Biochemist: The target is an archaeal uS10 domain-containing protein, named for a small ribosomal subunit protein, and the binder is a nanobody.

Target: MIVIRIQSTVYEDMYTLCSEIADMCKKLGINVKGPIYLPTKVLVLKYRRRKKLKVYRCKMFIECNESEFRRLLKTIEIPKTIRMEITVTRASHRESTH

Starting design: QVQLVESGGGLVQAGDSLRLSCAASGRISGIKNMAWFRQAPGKEREFVAAITLNGDIFYYADSVRGRFTISKDNAKNTVNLRMNSLKSEDTAIYYCAALKDSILLLSIYDEDLWYWGQGTQVTVSS

Computed backbone of the complex, before any changes:
């Protein structure tokens, strides 16, 4: 299982990417939980207090094999405003004797 | 040939921070990912963190997420690992690694896919 966290300062970029990933997972028969849209993070610039930066966030839990994950990454386009974090869970994939 | 040179290891106390650096040189054309792995005495090598060199995808092992931050310097083909809130369990030899293909999340432990550095020792005493 992996956890994908997506954030962007552009709401539509975050929302569209999360929807595309979820839709692709459904098409591929990949088990997905989410998108879960997290509270918007508001950053206030230290010296410019009137300027606020909103960061829109979501996360998804995906159960996939290597082939499915590679297909998923190759079929999506990640906008430059996106920061994507993937958490790798220690699974039974280490040092297999295949 | 890809040469990877790690630096920044050392002896620190639990709770301290440390910054590792890895410089890639040689035939670096086509490197798409750089990563950090670690190996503690008597344990198998384990994945720590990785970053795509042309995008904003960051990968972390569950055991280090929130404490470690991987970053890159595009101008220098250098990847850094900032390690905060260090624990004795973080004691290991840390290896820089490079991959000329997309990260294969579930086969990230296939050592034959990576080019490896020589490693740098990090020791966390309590």
């Amino acid at each position: 299982m992996i956890v994908i966290r997506i954030q962007s300062t552009v709401y539509e970029d975050m929302y569209t990417l999360c929807s595309e990933i979820a839709d692709m997972c459904k098409k591929l028969g990949i088990n997905v939980k989410g998108p879960i849209y997290l509270p918007t993070k508001v950053l206030v610039l230290k010296y410019r207090r009137r300027k606020k930066l909103k960061v829109y966030r979501c996360k998804m839990f995906i159960e996939c094999n290597e082939s499915e994950f590679r297909r998923l990454l190759k079929t999506i386009e990640i906008p430059k405003t996106i920061r994507m974090e993937i958490t790798v869970t220690r699974a039974s994939h280490r040092e297999s004797t295949h | 040939q890809v040469q990877l040179v790690e630096s920044g290891g050392g002896l620190v106390q639990a709770g301290d921070s440390l910054r590792l650096s890895c410089a890639a040189s040689g035939r670096i054309s086509g490197i798409k990912n750089m990563a950090w792995f670690r190996q503690a005495p008597g344990k198998e090598r384990e994945f720590v963190a990785a970053i795509t060199l042309n995008g904003d995808i960051f990968y972390y092992a569950d055991s280090v997420r929130g404490r470690f931050t991987i970053s890159k310097d595009n101008a220098k083909n250098t990847v850094n690992l900032r390690m905060n809130s260090l624990k004795s369990e973080d004691t290991a030899i840390y290896y820089c690694a490079a991959l000329k293909d997309s990260i294969l999340l579930l086969s990230i432990y296939d050592e034959d896919l990576w080019y490896w550095g020589q490693g740098t020792q990090v020791t966390v005493s309590s």

How does the design sit?

Structural biologist: All structures and outcomes here are computed predictions, unverified by measurement. Numbering the nanobody sequentially, its Asp56, Phe58, Tyr60 and Asp62 pair backbone to backbone with the target strand from Met84 to Val88. Its Ile57 and Tyr59 cover hydrophobic side chains, its Arg65 forms a salt bridge with target Glu85, and its CDR3 leucines lie against the target helix bearing Glu66, Phe69 and Arg70.

Biochemist: What would you expect L104G/S107Y/Y109R, in CDR3, to do to binding?

Structural biologist: Probably strengthen it, so this becomes the parent sequence. The pose shifts, and Tyr107 rests on target Glu66 and Glu95, plausibly because its ring reaches farther than serine, which had no steady contact. Gly104 gives up leucine's contact with target Arg70, and Arg109 only grazes the target. No edit can be credited alone.

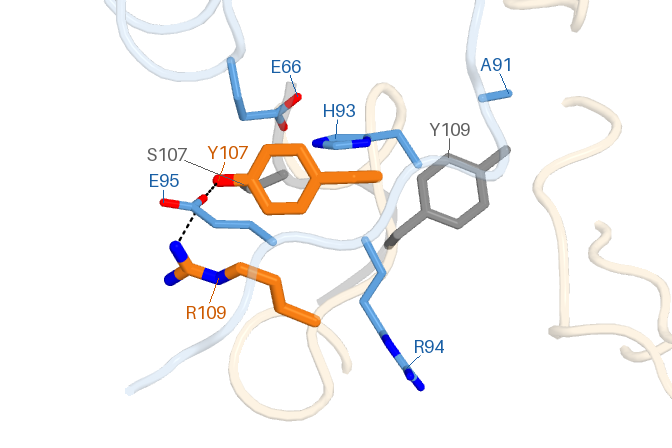
S107Y and Y109R near target Glu66 and Glu95, with old side chains gray, new ones orange and target residues blue. These views use one predicted model apiece and draw its polar contacts as dashes; the discussion ignores those that don't recur across predictions.

Biochemist: Does F58T/G104P tend to improve or spoil binding?

Structural biologist: It is predicted to spoil it badly. No reliable pose emerges, so the cause is unclear, though threonine removes the CDR2 ring that lay against target Arg83.

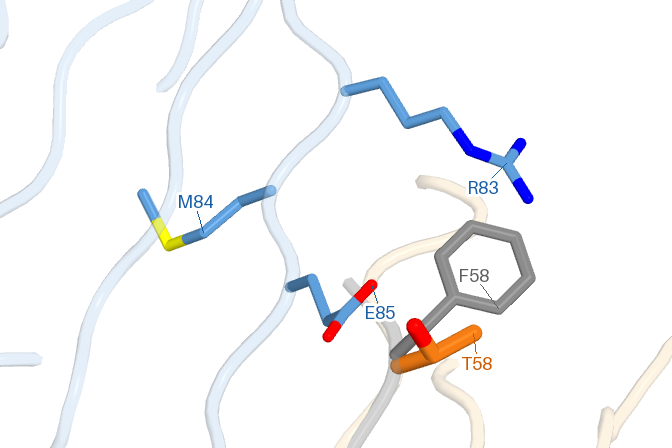
F58T beside target Arg83, Met84 and Glu85.

Biochemist: Would G104P/L106F strengthen the grip?

Structural biologist: Yes, in the model, and both edits are carried forward. Phe106 keeps leucine's contacts with target Phe69 and Val88 and adds Glu66, so a broader ring seems to suit this patch. Pro104 only brushes target Arg70 but may stiffen the loop, whose Leu105 now lies against the helix.

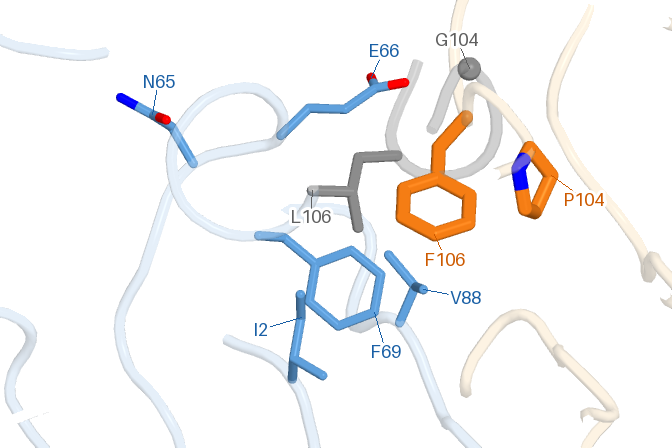
G104P and L106F near target Glu66, Phe69 and Val88.

Biochemist: Any binding penalty from N54G/F58T, in CDR2?

Structural biologist: Yes, a predicted penalty. Position 54 has no steady contact either way. Thr58 preserves the strand pairing and hydrogen-bonds to the target's Met84 backbone, but that apparently cannot replace the lost packing on Arg83.

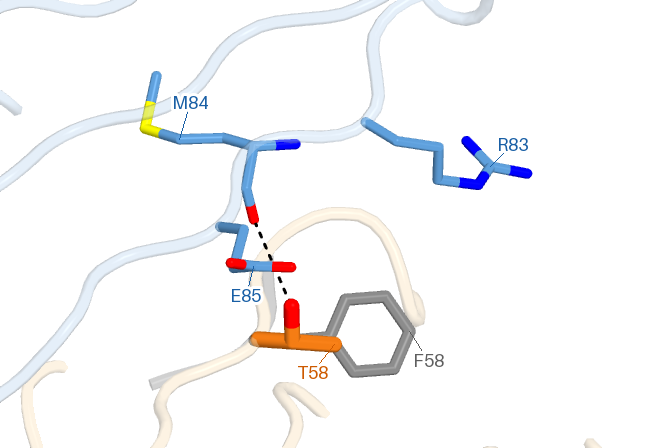
F58T with target Arg83, Met84 and Glu85.

Biochemist: What should F58T/I108D do?

Structural biologist: Probably weaken binding. Neither side chain at 108 holds the target, and Thr58 again leaves target Arg83 uncovered. An aromatic face suits arginine's flat, charged end, which may explain the recurring loss.

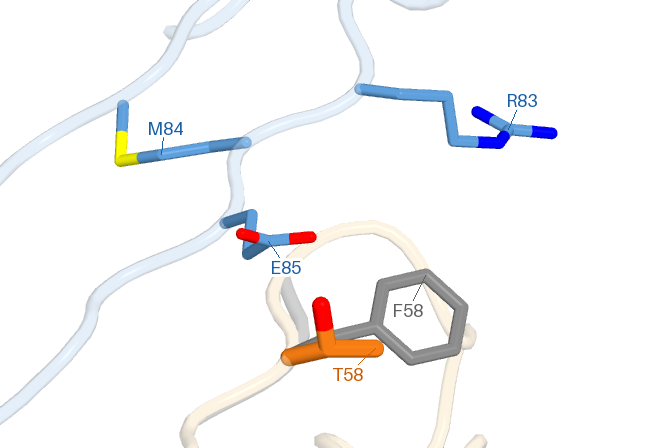
F58T alongside the target strand from Arg83 to Glu85.

Biochemist: Does F58T/I103E help or hurt?

Structural biologist: It hurts greatly in the prediction, and the pose shifts. In CDR3, Ile103 lay across target Phe69, Arg70, Leu73 and Lys74, whereas glutamate keeps only Arg70. A charge probably suits that greasy surface poorly, and the ring at 58 is missing too.

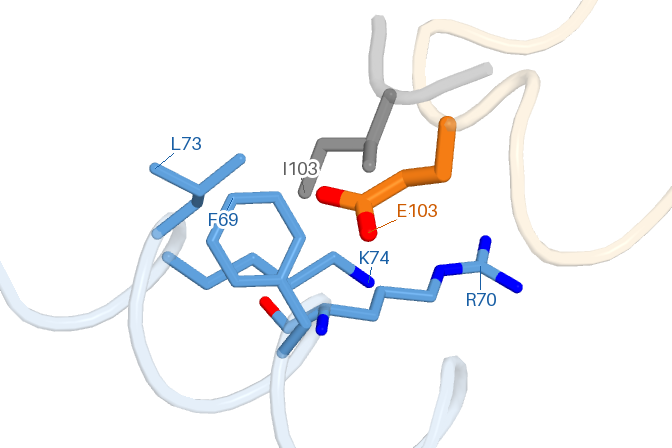
I103E against target Phe69, Arg70, Leu73 and Lys74.

Biochemist: Would D56E/I57Y/F106M tighten the hold?

Structural biologist: No, the modelled hold is far weaker, with no trustworthy pose. Tyrosine may crowd the site Ile57 filled among target Ile78, Met84 and Ile86, and methionine removes the ring at 106, but the edits cannot be separated.

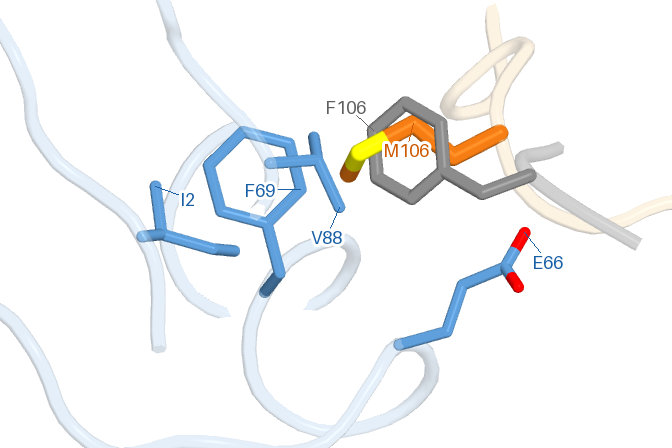
F106M near target Glu66, Phe69 and Val88.

Biochemist: Is there a cost to I103E/D112P?

Structural biologist: Yes, a computed cost. Glu103 forms a salt bridge with target Arg70, but isoleucine's packing goes, as does the bridge from the binder's Asp101 to that arginine. The new bridge seems merely to replace the old. Position 112 has no steady contact before or after.

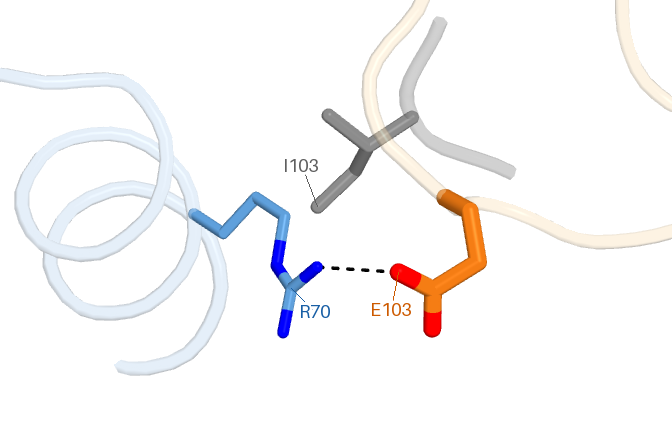
I103E beside target Arg70.

Biochemist: What do you expect from I57V/I103Y/F106Q?

Structural biologist: Probably much weaker binding. Without a dependable pose I can only note that each edit alters a hydrophobic anchor, making 57 smaller, 103 bulkier and 106 polar.

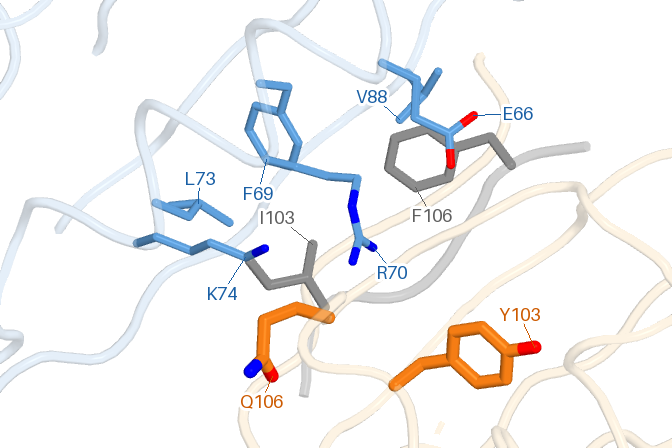
I103Y and F106Q near target Phe69, Arg70, Leu73 and Val88.

Biochemist: Does F58D/Y59M/Y107I improve or spoil things?

Structural biologist: It spoils predicted binding severely, leaving the pose unresolved. The rings removed had covered target Arg83, Phe69 with Ile86, and Glu66, respectively. Which loss matters most is unknown.

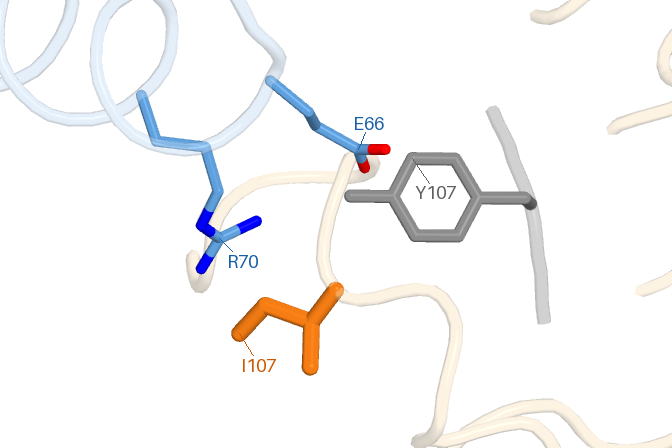
Y107I near target Glu66 and Arg70.

Biochemist: Would D101R/F106G, in CDR3, firm up the grip?

Structural biologist: No, the predicted grip weakens and the pose moves. Arg101 loses aspartate's salt bridge with target Arg70, as expected of a like charge. Gly106, with no side chain, leaves target Glu66 and Phe69 and only skims Val88.

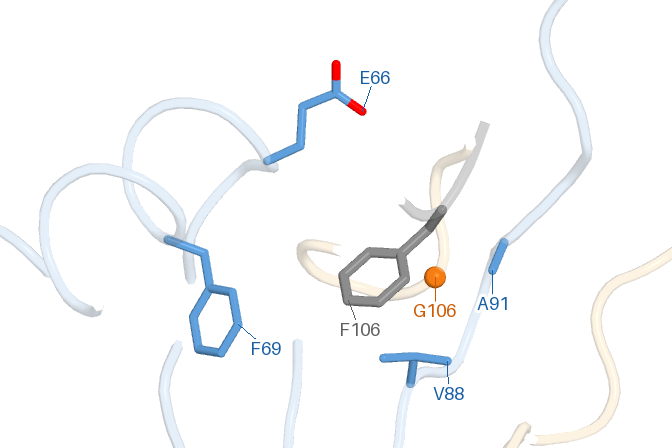
F106G with target Glu66, Phe69 and Val88.

Biochemist: Any penalty from P104N/F106I?

Structural biologist: Yes, in the model. Ile106 still touches target Phe69 and Val88 but misses Glu66, while Asn104 makes only glancing contact. The neighbouring Ile103 and Leu105 also lose packing on the helix, perhaps because the loop is looser without proline.

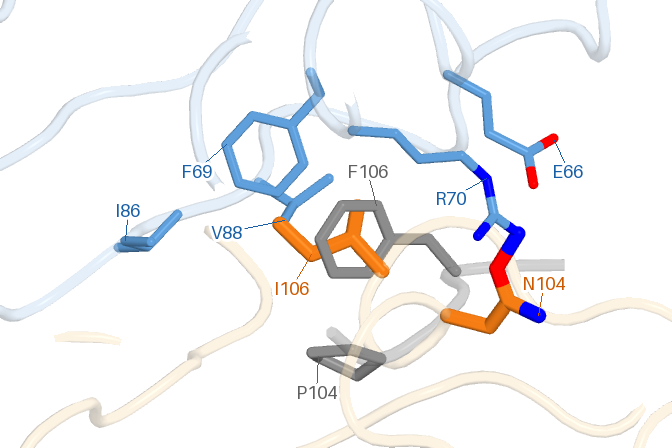
P104N and F106I near target Glu66, Phe69, Arg70 and Val88.

Biochemist: How would F58I/P104N affect binding?

Structural biologist: Probably weaken it greatly. Ile58 keeps the backbone pairing but not the contact with target Arg83, suggesting that hydrophobicity alone is insufficient. With Asn104, the binder's Ile103 again leaves target Leu73, and its Asp101 loses the salt bridge.

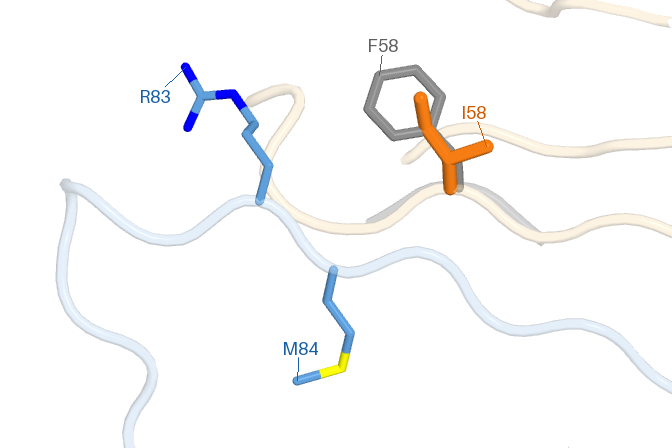
F58I beside target Arg83 and Met84.

Biochemist: Does F58Y/Y59L/Y107H tend to help or harm?

Structural biologist: The predicted harm is large. Tyr58 retains phenylalanine's contacts, so suspicion falls on the others. Leu59 trades target Phe69 for Val88, and His107 swaps Glu66 for a hydrogen bond to Arg70. The binder's Asp101 and Ile103 lose their hold on that arginine.

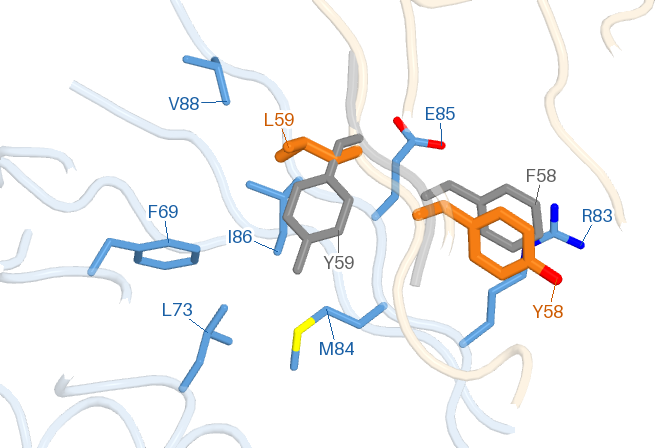
F58Y and Y59L among target Phe69, Arg83, Ile86 and Val88.

Biochemist: Would I57P/F58Y strengthen the grip?

Structural biologist: No, it is predicted to be far weaker, and no credible pose forms. Proline may distort the pairing strand while giving up isoleucine's reach toward target Ile78, Met84 and Ile86.

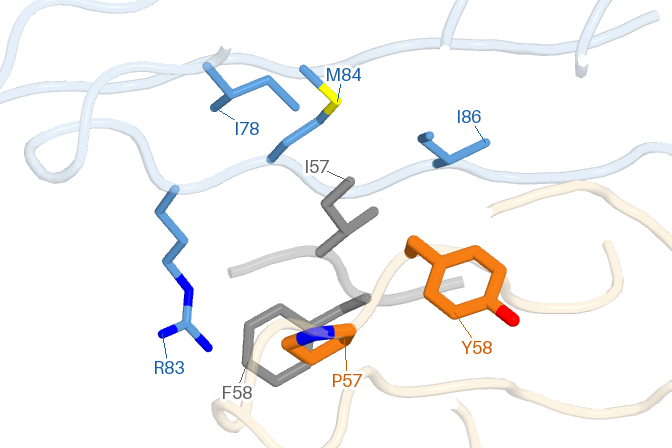
I57P and F58Y near target Ile78, Arg83, Met84 and Ile86.

Biochemist: Does I57F/Y59F carry a penalty?

Structural biologist: A heavy one in the prediction, with the pose uncertain. Position 59 loses only a hydroxyl, so I suspect the ring at 57 fits isoleucine's site poorly, though neither edit appears alone.

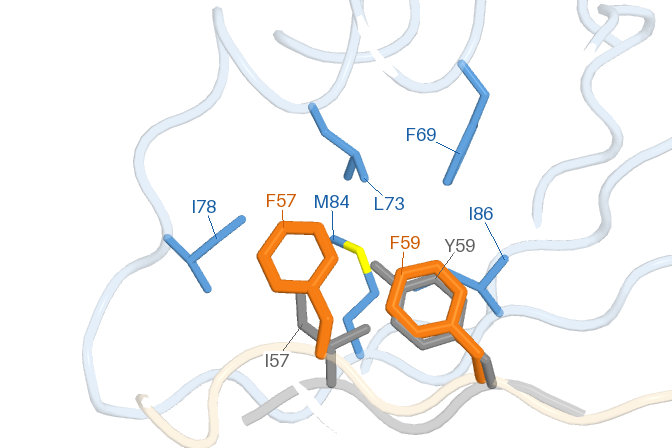
I57F and Y59F near target Phe69, Ile78, Met84 and Ile86.

Biochemist: What would D101E/L105F do?

Structural biologist: Probably strengthen binding, and this is the new parent sequence. Phe105 leaves target Glu66 but stays on Arg70, where a ring may suit better than leucine, and the backbone of binder Pro104 gains a hydrogen bond to that arginine. Glu101 merely grazes it, so the gain comes despite a lost salt bridge.

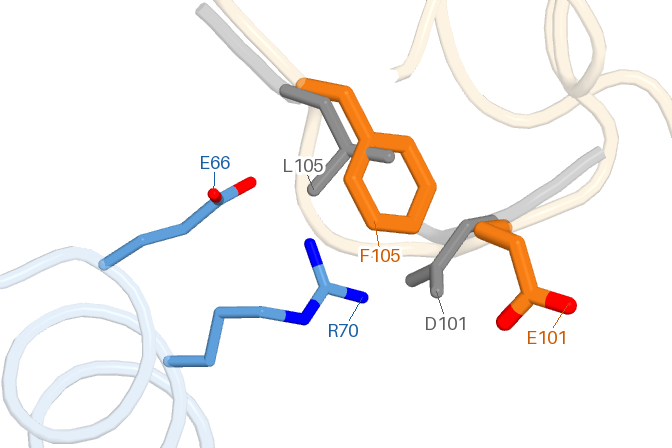
D101E and L105F near target Glu66 and Arg70.

Biochemist: Does D56Q/D112P improve or spoil binding?

Structural biologist: It improves predicted binding, and both edits stay. Gln56 keeps the backbone pairing with target Met84 and adds hydrogen bonds to the backbone of Pro79 and Ile82, plausibly because its longer amide can donate where aspartate cannot. Pro112 has no steady contact, though an indirect effect is possible, and binder Glu101 now forms a salt bridge with target Arg70.

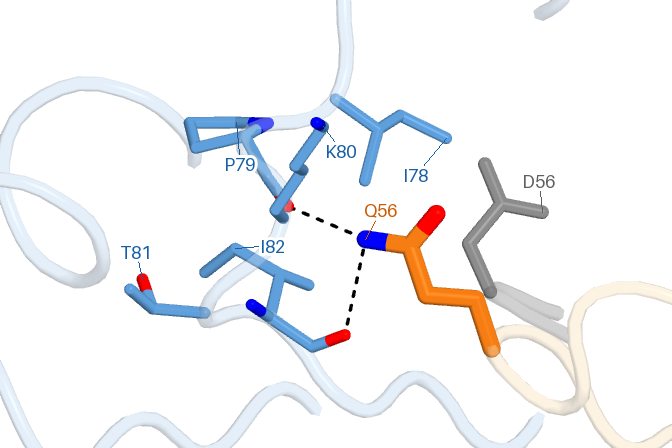
D56Q beside the target loop from Ile78 to Ile82.

Biochemist: Which design comes out best?

Structural biologist: That one, predicted to bind far better than the start, with a confidently modelled interface. It carries D56Q/D101E/L104P/L105F/L106F/S107Y/Y109R/D112P.

Final design: QVQLVESGGGLVQAGDSLRLSCAASGRISGIKNMAWFRQAPGKEREFVAAITLNGQIFYYADSVRGRFTISKDNAKNTVNLRMNSLKSEDTAIYYCAALKESIPFFYIRDEPLWYWGQGTQVTVSS

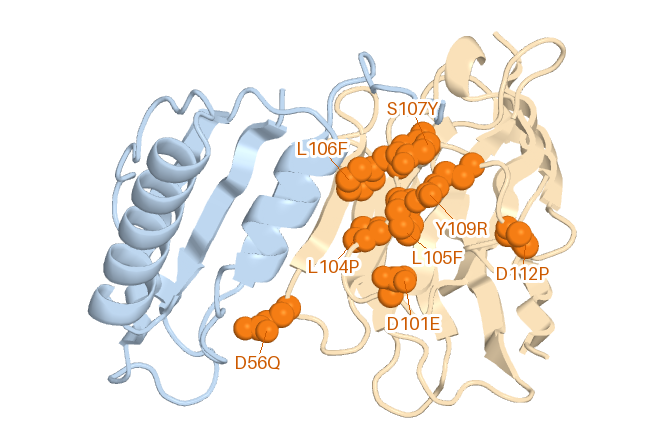
The final complex, with the target pale blue, the binder pale orange and side chains that differ from the start as orange spheres.

Biochemist: So what does this target want from a binder?

Structural biologist: The predictions favor backbone pairing along the target's Met84 to Val88, backed by well-fitted side chains: binder Ile57 among Ile78, Met84 and Ile86, a ring at 58 on Arg83, and Tyr59 on Phe69 and Ile86. A hydrogen-bond donor at 56 suits the adjoining target loop.

Against the target helix, they favor binder Ile103 across Phe69 and Leu73, proline at 104, and aromatics at 105, 106 and 107 covering Arg70, Phe69 and Glu66, with an acid at 101 facing Arg70.

Since the edits come in groups, individual preferences remain inferences. Still, the predictions argue against reshaping 57, removing the rings at 58, 59 or 106, putting an acid at 103 or making 101 positive. Here a new polar contact seldom appears to repay lost packing.